User: The target is a thermonuclease family protein from Pseudomonas.

Target sequence: MTLKRSLTILLLCTSFGGPLIAWSADNFRGVTVAVLDGDTVEVLTDQHEQRRIRLAGIDAPEKSQAYGQRSKQNLASMVAGKLVDVVDHGRDQYGRTVGSLSVGGLDVNAEQVKAGYAWAYTRYNRDSKLAALEENARRRHVGLWRDSKPIAPWEYRHSK

Starting nanobody, numbered sequentially along the chain: EVQLQASGGGLVQAGGSLRLSCAASGSIFFIFLMAWYRQSPGKERELVAKSLVGLISYADSVKGRFTISNDAAKNTVDLQMNSLKPEDTAVYYCNAYTNSNIFNPSLTQEVWGQGTQVTVSS

Here is the predicted structure of the unmutated complex.
Amino acid sequence: MTLKRSLTILLLCTSFGGPLIAWSADNFRGVTVAVLDGDTVEVLTDQHEQRRIRLAGIDAPEKSQAYGQRSKQNLASMVAGKLVDVVDHGRDQYGRTVGSLSVGGLDVNAEQVKAGYAWAYTRYNRDSKLAALEENARRRHVGLWRDSKPIAPWEYRHSK
Amino acid sequence: EVQLQASGGGLVQAGGSLRLSCAASGSIFFIFLMAWYRQSPGKERELVAKSLVGLISYADSVKGRFTISNDAAKNTVDLQMNSLKPEDTAVYYCNAYTNSNIFNPSLTQEVWGQGTQVTVSS
């Protein structure tokens, strides 16, 4: 009956003086215990910590947006209930871990873009692989690119 | 809704073996973690072995002697305990993390079974 104690060791890291200093990423693994939408999951780590993970470098349709349910379902088909490896790129303003997910070597972030269920989010991301995958998905008219006028999630959020 | 039933305990001489079994029943959609803990009189409960979707780990005190394994057809997780020592005497508990709806993180639940006594005589 003794509950697991979560021992959070604060790294002796000063607040970053500016946006130029990146937090060093630590990889971890766990199991995907929930899929919240097309770019957000929760992972139960091997240390019994639940971590909310925002998939780095991509932006999926919102839950209420066209293709939002399909994007969520496609992510779930790859990761739900499976052991995942996470590259931790730091936290966003909501406290989520921004990360790259893989399952058995499969790059989940890239597969969402390749299948047409997320945009490559290039404003903050220099990953030319994701941009090329999006362009290819657009040419193949797969997933959300079947819509002649898809609305980007960041534009959808602003219209609210 | 998920219930865990631990069994297989008993009295055994030092050097002997026992096999514990933990059976899960009820409405189960996902089981992510199954683990064995033990508690000796006067001590805190300690992790013995765990399986996180097949990623297996053991307490140092049991490595090489204990083996955790699954039987998905029977919804069981077993603990094979070999080369038993008097210090392995404890009540052994099984534990699981489950979720009945992968799209709802608030439904992740921790479940504990009843203990099963293991006594190792010298």
């Amino acid at each position: 009956m003794t509950l697991k104690r979560s021992l959070t060791i604060l790294l002796l890291c000063t607040s970053f003086g500016g946006p130029l200093i990146a937090w060093s990423a630590d990889n971890f693994r766990g199991v995907t215990v929930a899929v919240l939408d097309g770019d957000t999951v929760e992972v139960l780590t091997d240390q019994h910590e639940q971590r909310r993970i925002r998939l780095a470098g991509i932006d999926a349709p919102e839950k209420s947006q066209a293709y939002g349910q399909r994007s969520k379902q496609n992510l779930a088909s790859m990761v739900a209930g499976k052991l995942v490896d996470v590259v931790d790129h730091g936290r966003d303003q909501y406290g989520r871990t921004v990360g790259s997910l893989s399952v058995g070597g499969l790059d989940v972030n890239a597969e969402q873009v390749k299948a047409g269920y997320a945009w490559a989010y290039t404003r903050y991301n220099r990953d030319s692989k994701l941009a090329a995958l999006e362009e290819n998905a657009r040419r193949r008219h797969v997933g959300l690119w079947r819509d002649s006028k898809p609305i980007a999630p960041w534009e959808y959020r602003h219209s609210k | 809704e998920v219930q865990l039933q631990a069994s297989g305990g008993g009295l055994v001489q030092a050097g002997g073996s026992l096999r514990l079994s933990c059976a899960a029943s009820g409405s189960i959609f996902f089981i992510f973690l199954m683990a064995w803990y033990r508690q000796s009189p006067g001590k805190e409960r300690e992790l013995v072995a765990k399986s996180l979707v097949g990623l297996i780990s053991y307490a140092d005190s049991v490595k090489g002697r204990f083996t955790i394994s699954n039987d998905a057809a029977k919804n069981t997780v077993d603990l094979q305990m070999n080369s038993l020592k008097p210090e392995d005497t404890a009540v052994y508990y099984c534990n699981a993390y489950t979720n009945s709806n992968i799209f709802n993180p608030s439904l992740t639940q921790e479940v504990w079974g009843q203990g099963t006594q293991v006594t190792v005589s010298s």

Expert: All structures and binding effects discussed here are predicted by computation, not measured.

User: What does N99Y do to the nanobody in the first round?

Expert: It is predicted to bind much more weakly. Asn99, in CDR3, hydrogen-bonds to the backbone of the target's Val33, whereas the tyrosine variant has no reliable placement on the target. The long aromatic side chain probably cannot reproduce that short polar link.

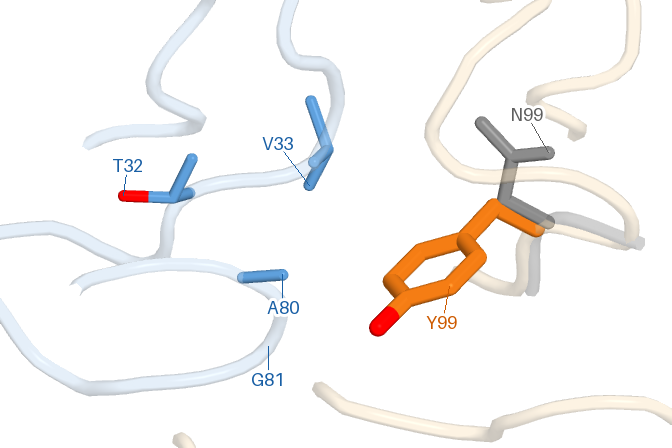
N99Y near target Thr32, Val33, Ala80 and Gly81, with the old side chain gray, the new one orange and target residues blue. Each close-up shows one of several predicted models, with close polar atoms joined by dashes; only those that persist from model to model count as bonds in the text.

User: What about V53F together with I102L?

Expert: The pair ranks far worse. In the parent sequence, CDR2's Val53 touches target Val31, while CDR3's Ile102 meets target Val33, Ala34 and Ala80 and forms a backbone-to-backbone hydrogen bond with Val35. The variant's position is uncertain, and either the added bulk or the shifted branching could be responsible.

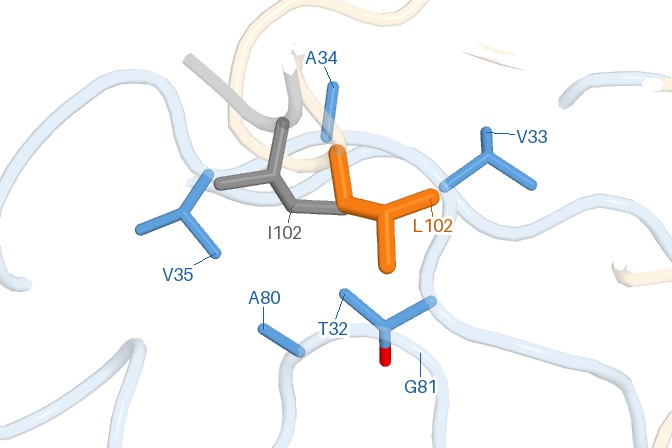
I102L overlaid on the parent's pose, beside target Val33, Ala34, Val35 and Ala80.

User: How does L52H with F103Y fare?

Expert: Computed binding goes down. Leu52 in CDR2 lies against target Gly30, Val31 and Asp46, and Phe103 in CDR3 reaches target Val35 and the helix residues Lys72 and Ala76. Both mutations add polarity to these contacts, which may be why no dependable pose emerges, but their effects cannot be separated.

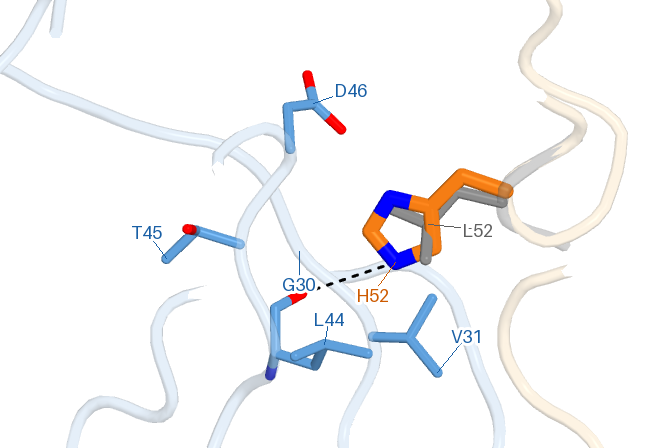
L52H beside target Gly30, Val31 and Asp46.

User: And V53W combined with I102V?

Expert: This is a far poorer predicted binder, with no convincing arrangement on the target. Tryptophan may crowd target Val31, while valine offers one carbon fewer to the Val33, Ala34 and Ala80 patch. Either could account for the loss.

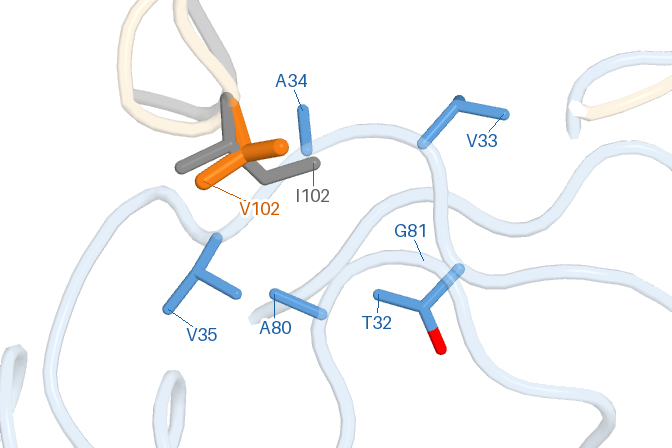
I102V among target Val33, Ala34, Val35 and Ala80.

User: What happens with L55I?

Expert: It is predicted to diminish binding sharply. Leu55 in CDR2 rests against the target's strand residues Arg29 and Leu83, and the isoleucine variant cannot be placed with confidence. The two side chains are isomers, so shape seems to matter beyond hydrophobicity.

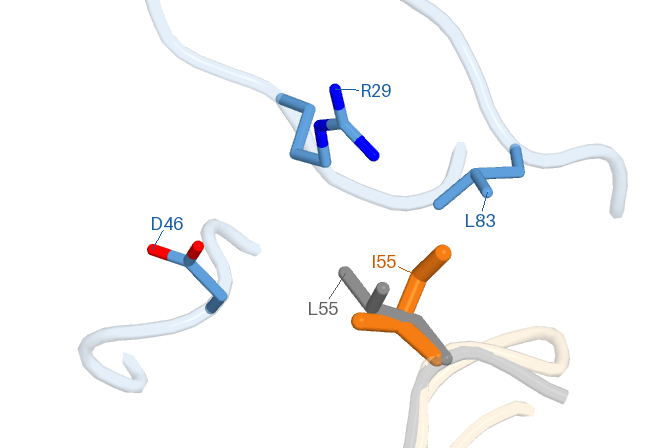
L55I superimposed on the parent's pose, near target Arg29, Asp46 and Leu83.

User: How does L52M compare?

Expert: It is predicted to bind more tightly, and becomes the parent sequence. Met52 keeps leucine's contacts with target Gly30 and Val31 but drops the one with Asp46. A flexible, unbranched chain may settle better against this strand, though the contacts alone do not explain the gain.

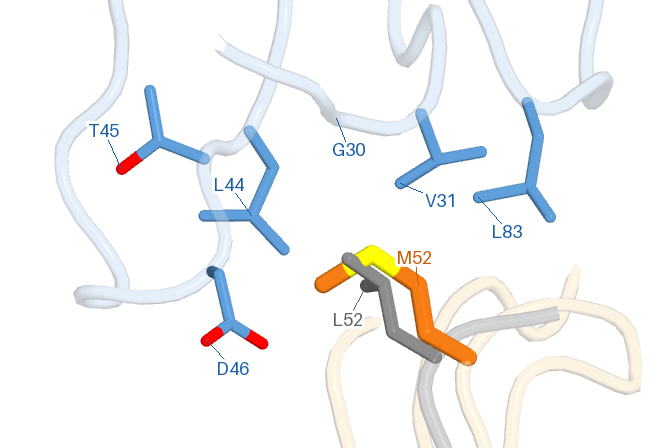
L52M beside target Gly30, Val31, Asp46 and Leu83.

User: What does N101D do on that background?

Expert: Computed binding falls steeply, so the parent sequence stays. Asn101 in CDR3 has no consistent contact with the target, yet aspartate leaves the complex poorly defined. The contacts offer no explanation, although the new negative charge might affect the loop indirectly.

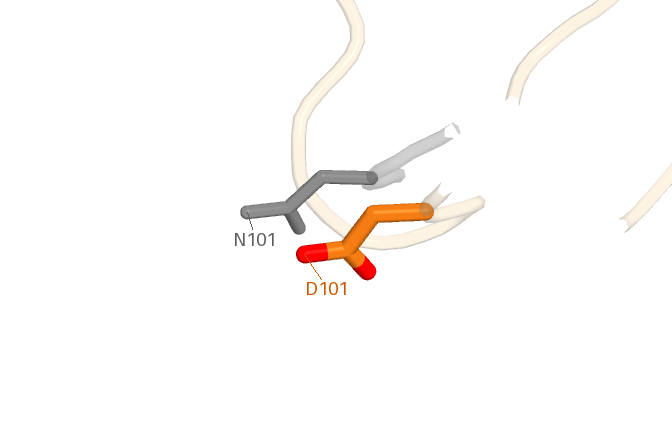
N101D overlaid on the parent's pose, with no target residue near enough to draw.

User: Next come I102E and T108S together.

Expert: They rank much worse, and the binding geometry becomes uncertain. Glutamate brings charge to Ile102's nonpolar site, while serine removes a methyl group from CDR3's Thr108, which touches target Val33. Both plausibly suit this hydrophobic surface poorly, but neither is tested alone.

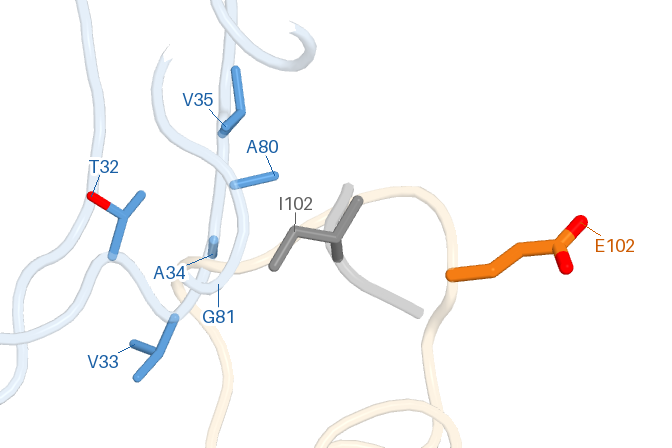
I102E laid onto the parent's pose, near target Val33, Ala34, Val35 and Ala80.

User: What about F30R paired with N101D?

Expert: This is a better predicted binder, and both mutations join the parent sequence. Phe30 in CDR1 touches target Gly81 in the starting design but has no lasting contact once Met52 is present. Arg30 hydrogen-bonds to the backbone of target Ala80, in a loop, and the nanobody's Lys50 gains a hydrogen bond to target His48. Asp101 still makes no stable contact. Since N101D alone ranks far worse, arginine appears to drive the gain, at least alongside Asp101.

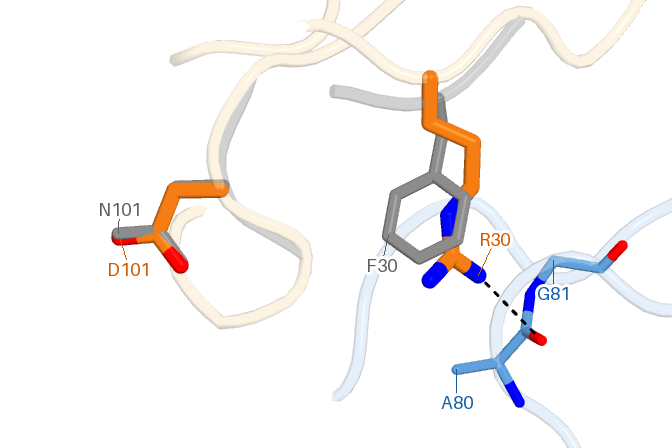
F30R and N101D, with target Ala80 and Gly81.

User: How does F32L turn out?

Expert: It is predicted to bind far more weakly. Phe32 in CDR1 spans target Val31, Val33 and Gly81, while leucine reaches only the two valines. The broad, flat ring probably covers this patch more completely.

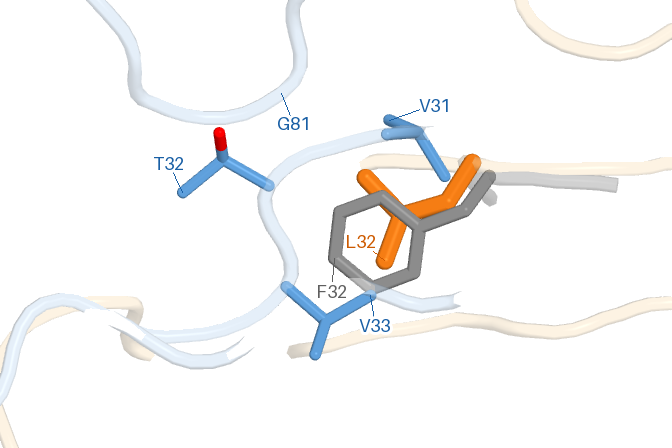
F32L against target Val31, Val33 and Gly81.

User: And F103Y with P105L?

Expert: Computed binding drops greatly. Phe103 touches target Val35, Lys72 and Ala76, and its CDR3 neighbor Pro105 touches target Ala34 and Leu36. Neither replacement holds a consistent contact, although the nanobody's Leu55 picks up target Arg29. Losing proline's rigidity or adding the hydroxyl could displace the loop.

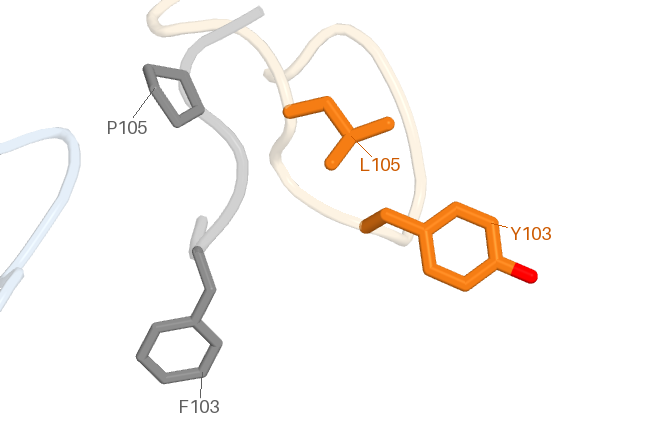
P105L and F103Y, with the old binder laid onto the new pose and no target residue close enough to draw.

User: What is the effect of L33M in the nanobody?

Expert: It ranks worse. Leu33 in CDR1 sits against target Leu44 and His48, but methionine retains only His48. Leucine's branched tip seems better shaped to meet both.

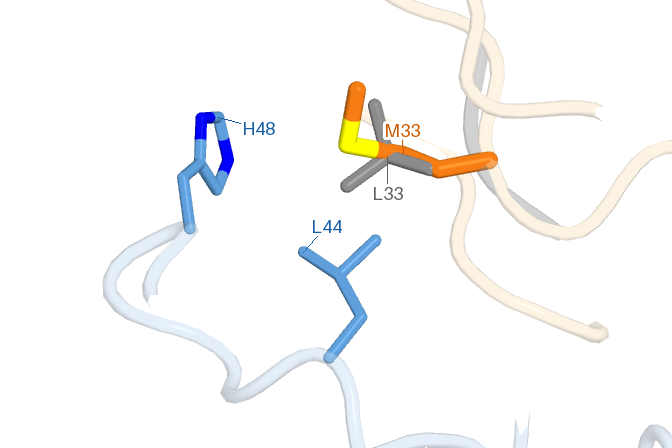
L33M beside target Leu44 and His48.

User: What about L33F at the same position?

Expert: That is a much poorer predicted binder, lacking a trustworthy pose. The rigid ring may be too large for the space leucine occupies beside target Leu44 and His48.

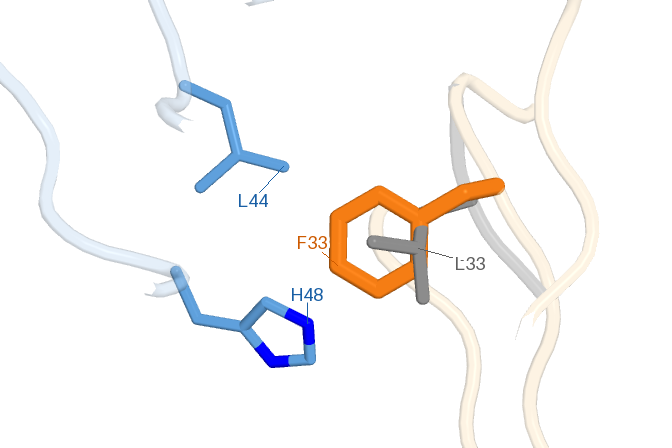
L33F overlaid on the parent's pose, next to target Leu44 and His48.

User: How do L33S and V53S do together?

Expert: They are predicted to diminish binding greatly, and the nanobody's placement becomes unclear. Small polar serines replace the side chains touching target Leu44, His48 and Val31. Lost hydrophobic contact is a likely cause, though each position's share is unknown.

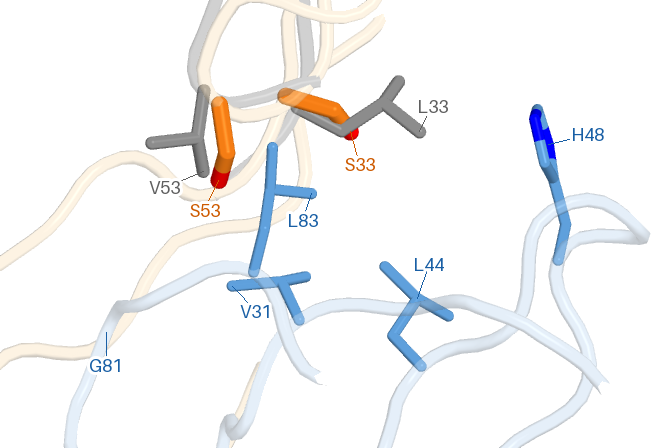
V53S and L33S superimposed on the parent's pose, near target Val31, Leu44 and His48.

User: What does M52L do in the present parent sequence?

Expert: It is predicted to bind more weakly. Met52 now touches target Gly30, Val31 and Leu83, and leucine keeps all three while adding Asp46. The extra contact brings no benefit, and the preference for methionine matches the earlier round, perhaps reflecting an easier fit.

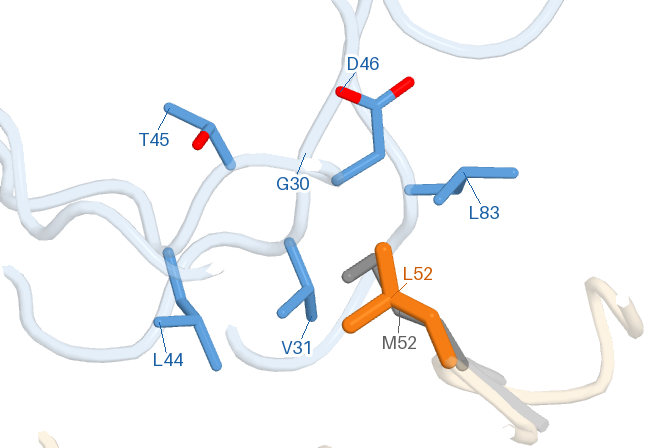
M52L among target Gly30, Val31, Asp46 and Leu83.

User: How does F32Y fare?

Expert: It ranks far worse. Tyrosine touches target Val31, Val33 and Gly81 just as phenylalanine does, so the contacts do not explain the drop. Its hydroxyl may be costly to bury there. Together with F32L, this suggests a need for a ring that is entirely nonpolar.

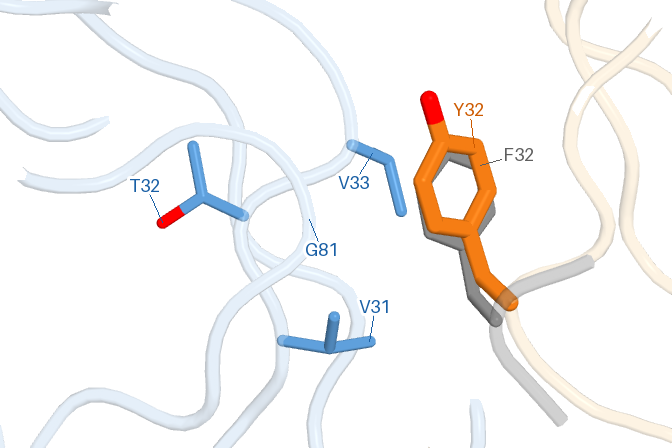
F32Y against target Val31, Val33 and Gly81.

User: And T108V?

Expert: It is predicted to boost binding, and is carried forward. Both threonine and valine touch target Val33. They are similar in shape, but valine has a methyl in place of the hydroxyl, which probably suits that hydrophobic partner better.

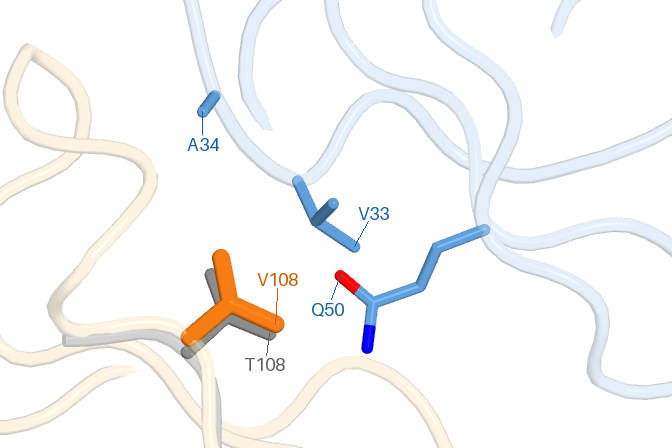
T108V near target Val33, Ala34 and Gln50.

User: Which design is best overall?

Expert: The one carrying F30R, L52M, N101D and T108V. It ranks far better than the starting nanobody, and its interface is predicted with confidence.

Final sequence: EVQLQASGGGLVQAGGSLRLSCAASGSIFRIFLMAWYRQSPGKERELVAKSMVGLISYADSVKGRFTISNDAAKNTVDLQMNSLKPEDTAVYYCNAYTNSDIFNPSLVQEVWGQGTQVTVSS

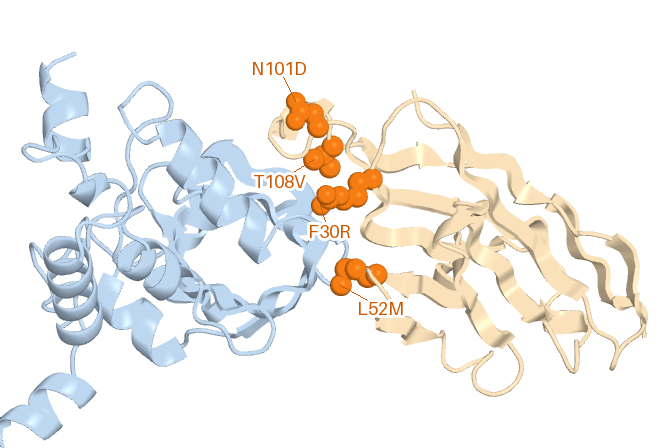
The whole final complex, with the target pale blue, the nanobody pale orange and side chains that differ from the start as orange spheres.

User: What does this target want from a binder?

Expert: The predictions favor closely fitted nonpolar side chains over the target's strand from Gly30 to Leu36. On the nanobody, that means a plain aromatic ring at Phe32 across target Val31 and Val33, flexible Met52 beside Gly30 and Val31, and Val108 against Val33. Next to that strand, the leucine shape is preferred at nanobody Leu33, facing target Leu44 and His48, and at Leu55, facing Leu83. The nanobody's Val53, Ile102, Phe103 and Pro105 also carry the interface and look worth keeping, though they are only changed in pairs.

Polar groups are favored where they have a hydrogen-bond partner. The nanobody's Asn99, Arg30 and Lys50 reach the target backbone at Val33, Ala80 and Asp46 respectively, with Lys50 also bonding to His48, while the backbone of Ile102 pairs with target Val35. Asp101 is carried along without evidence that it helps.

The predictions argue against extra bulk at nanobody positions 33 and 99 and against a smaller side chain or an added hydroxyl at 32. More tentatively, they disfavor charged or polar replacements at the other hydrophobic contacts. Even swapping leucine for isoleucine can be costly, so exact shape appears to matter as much as chemical class.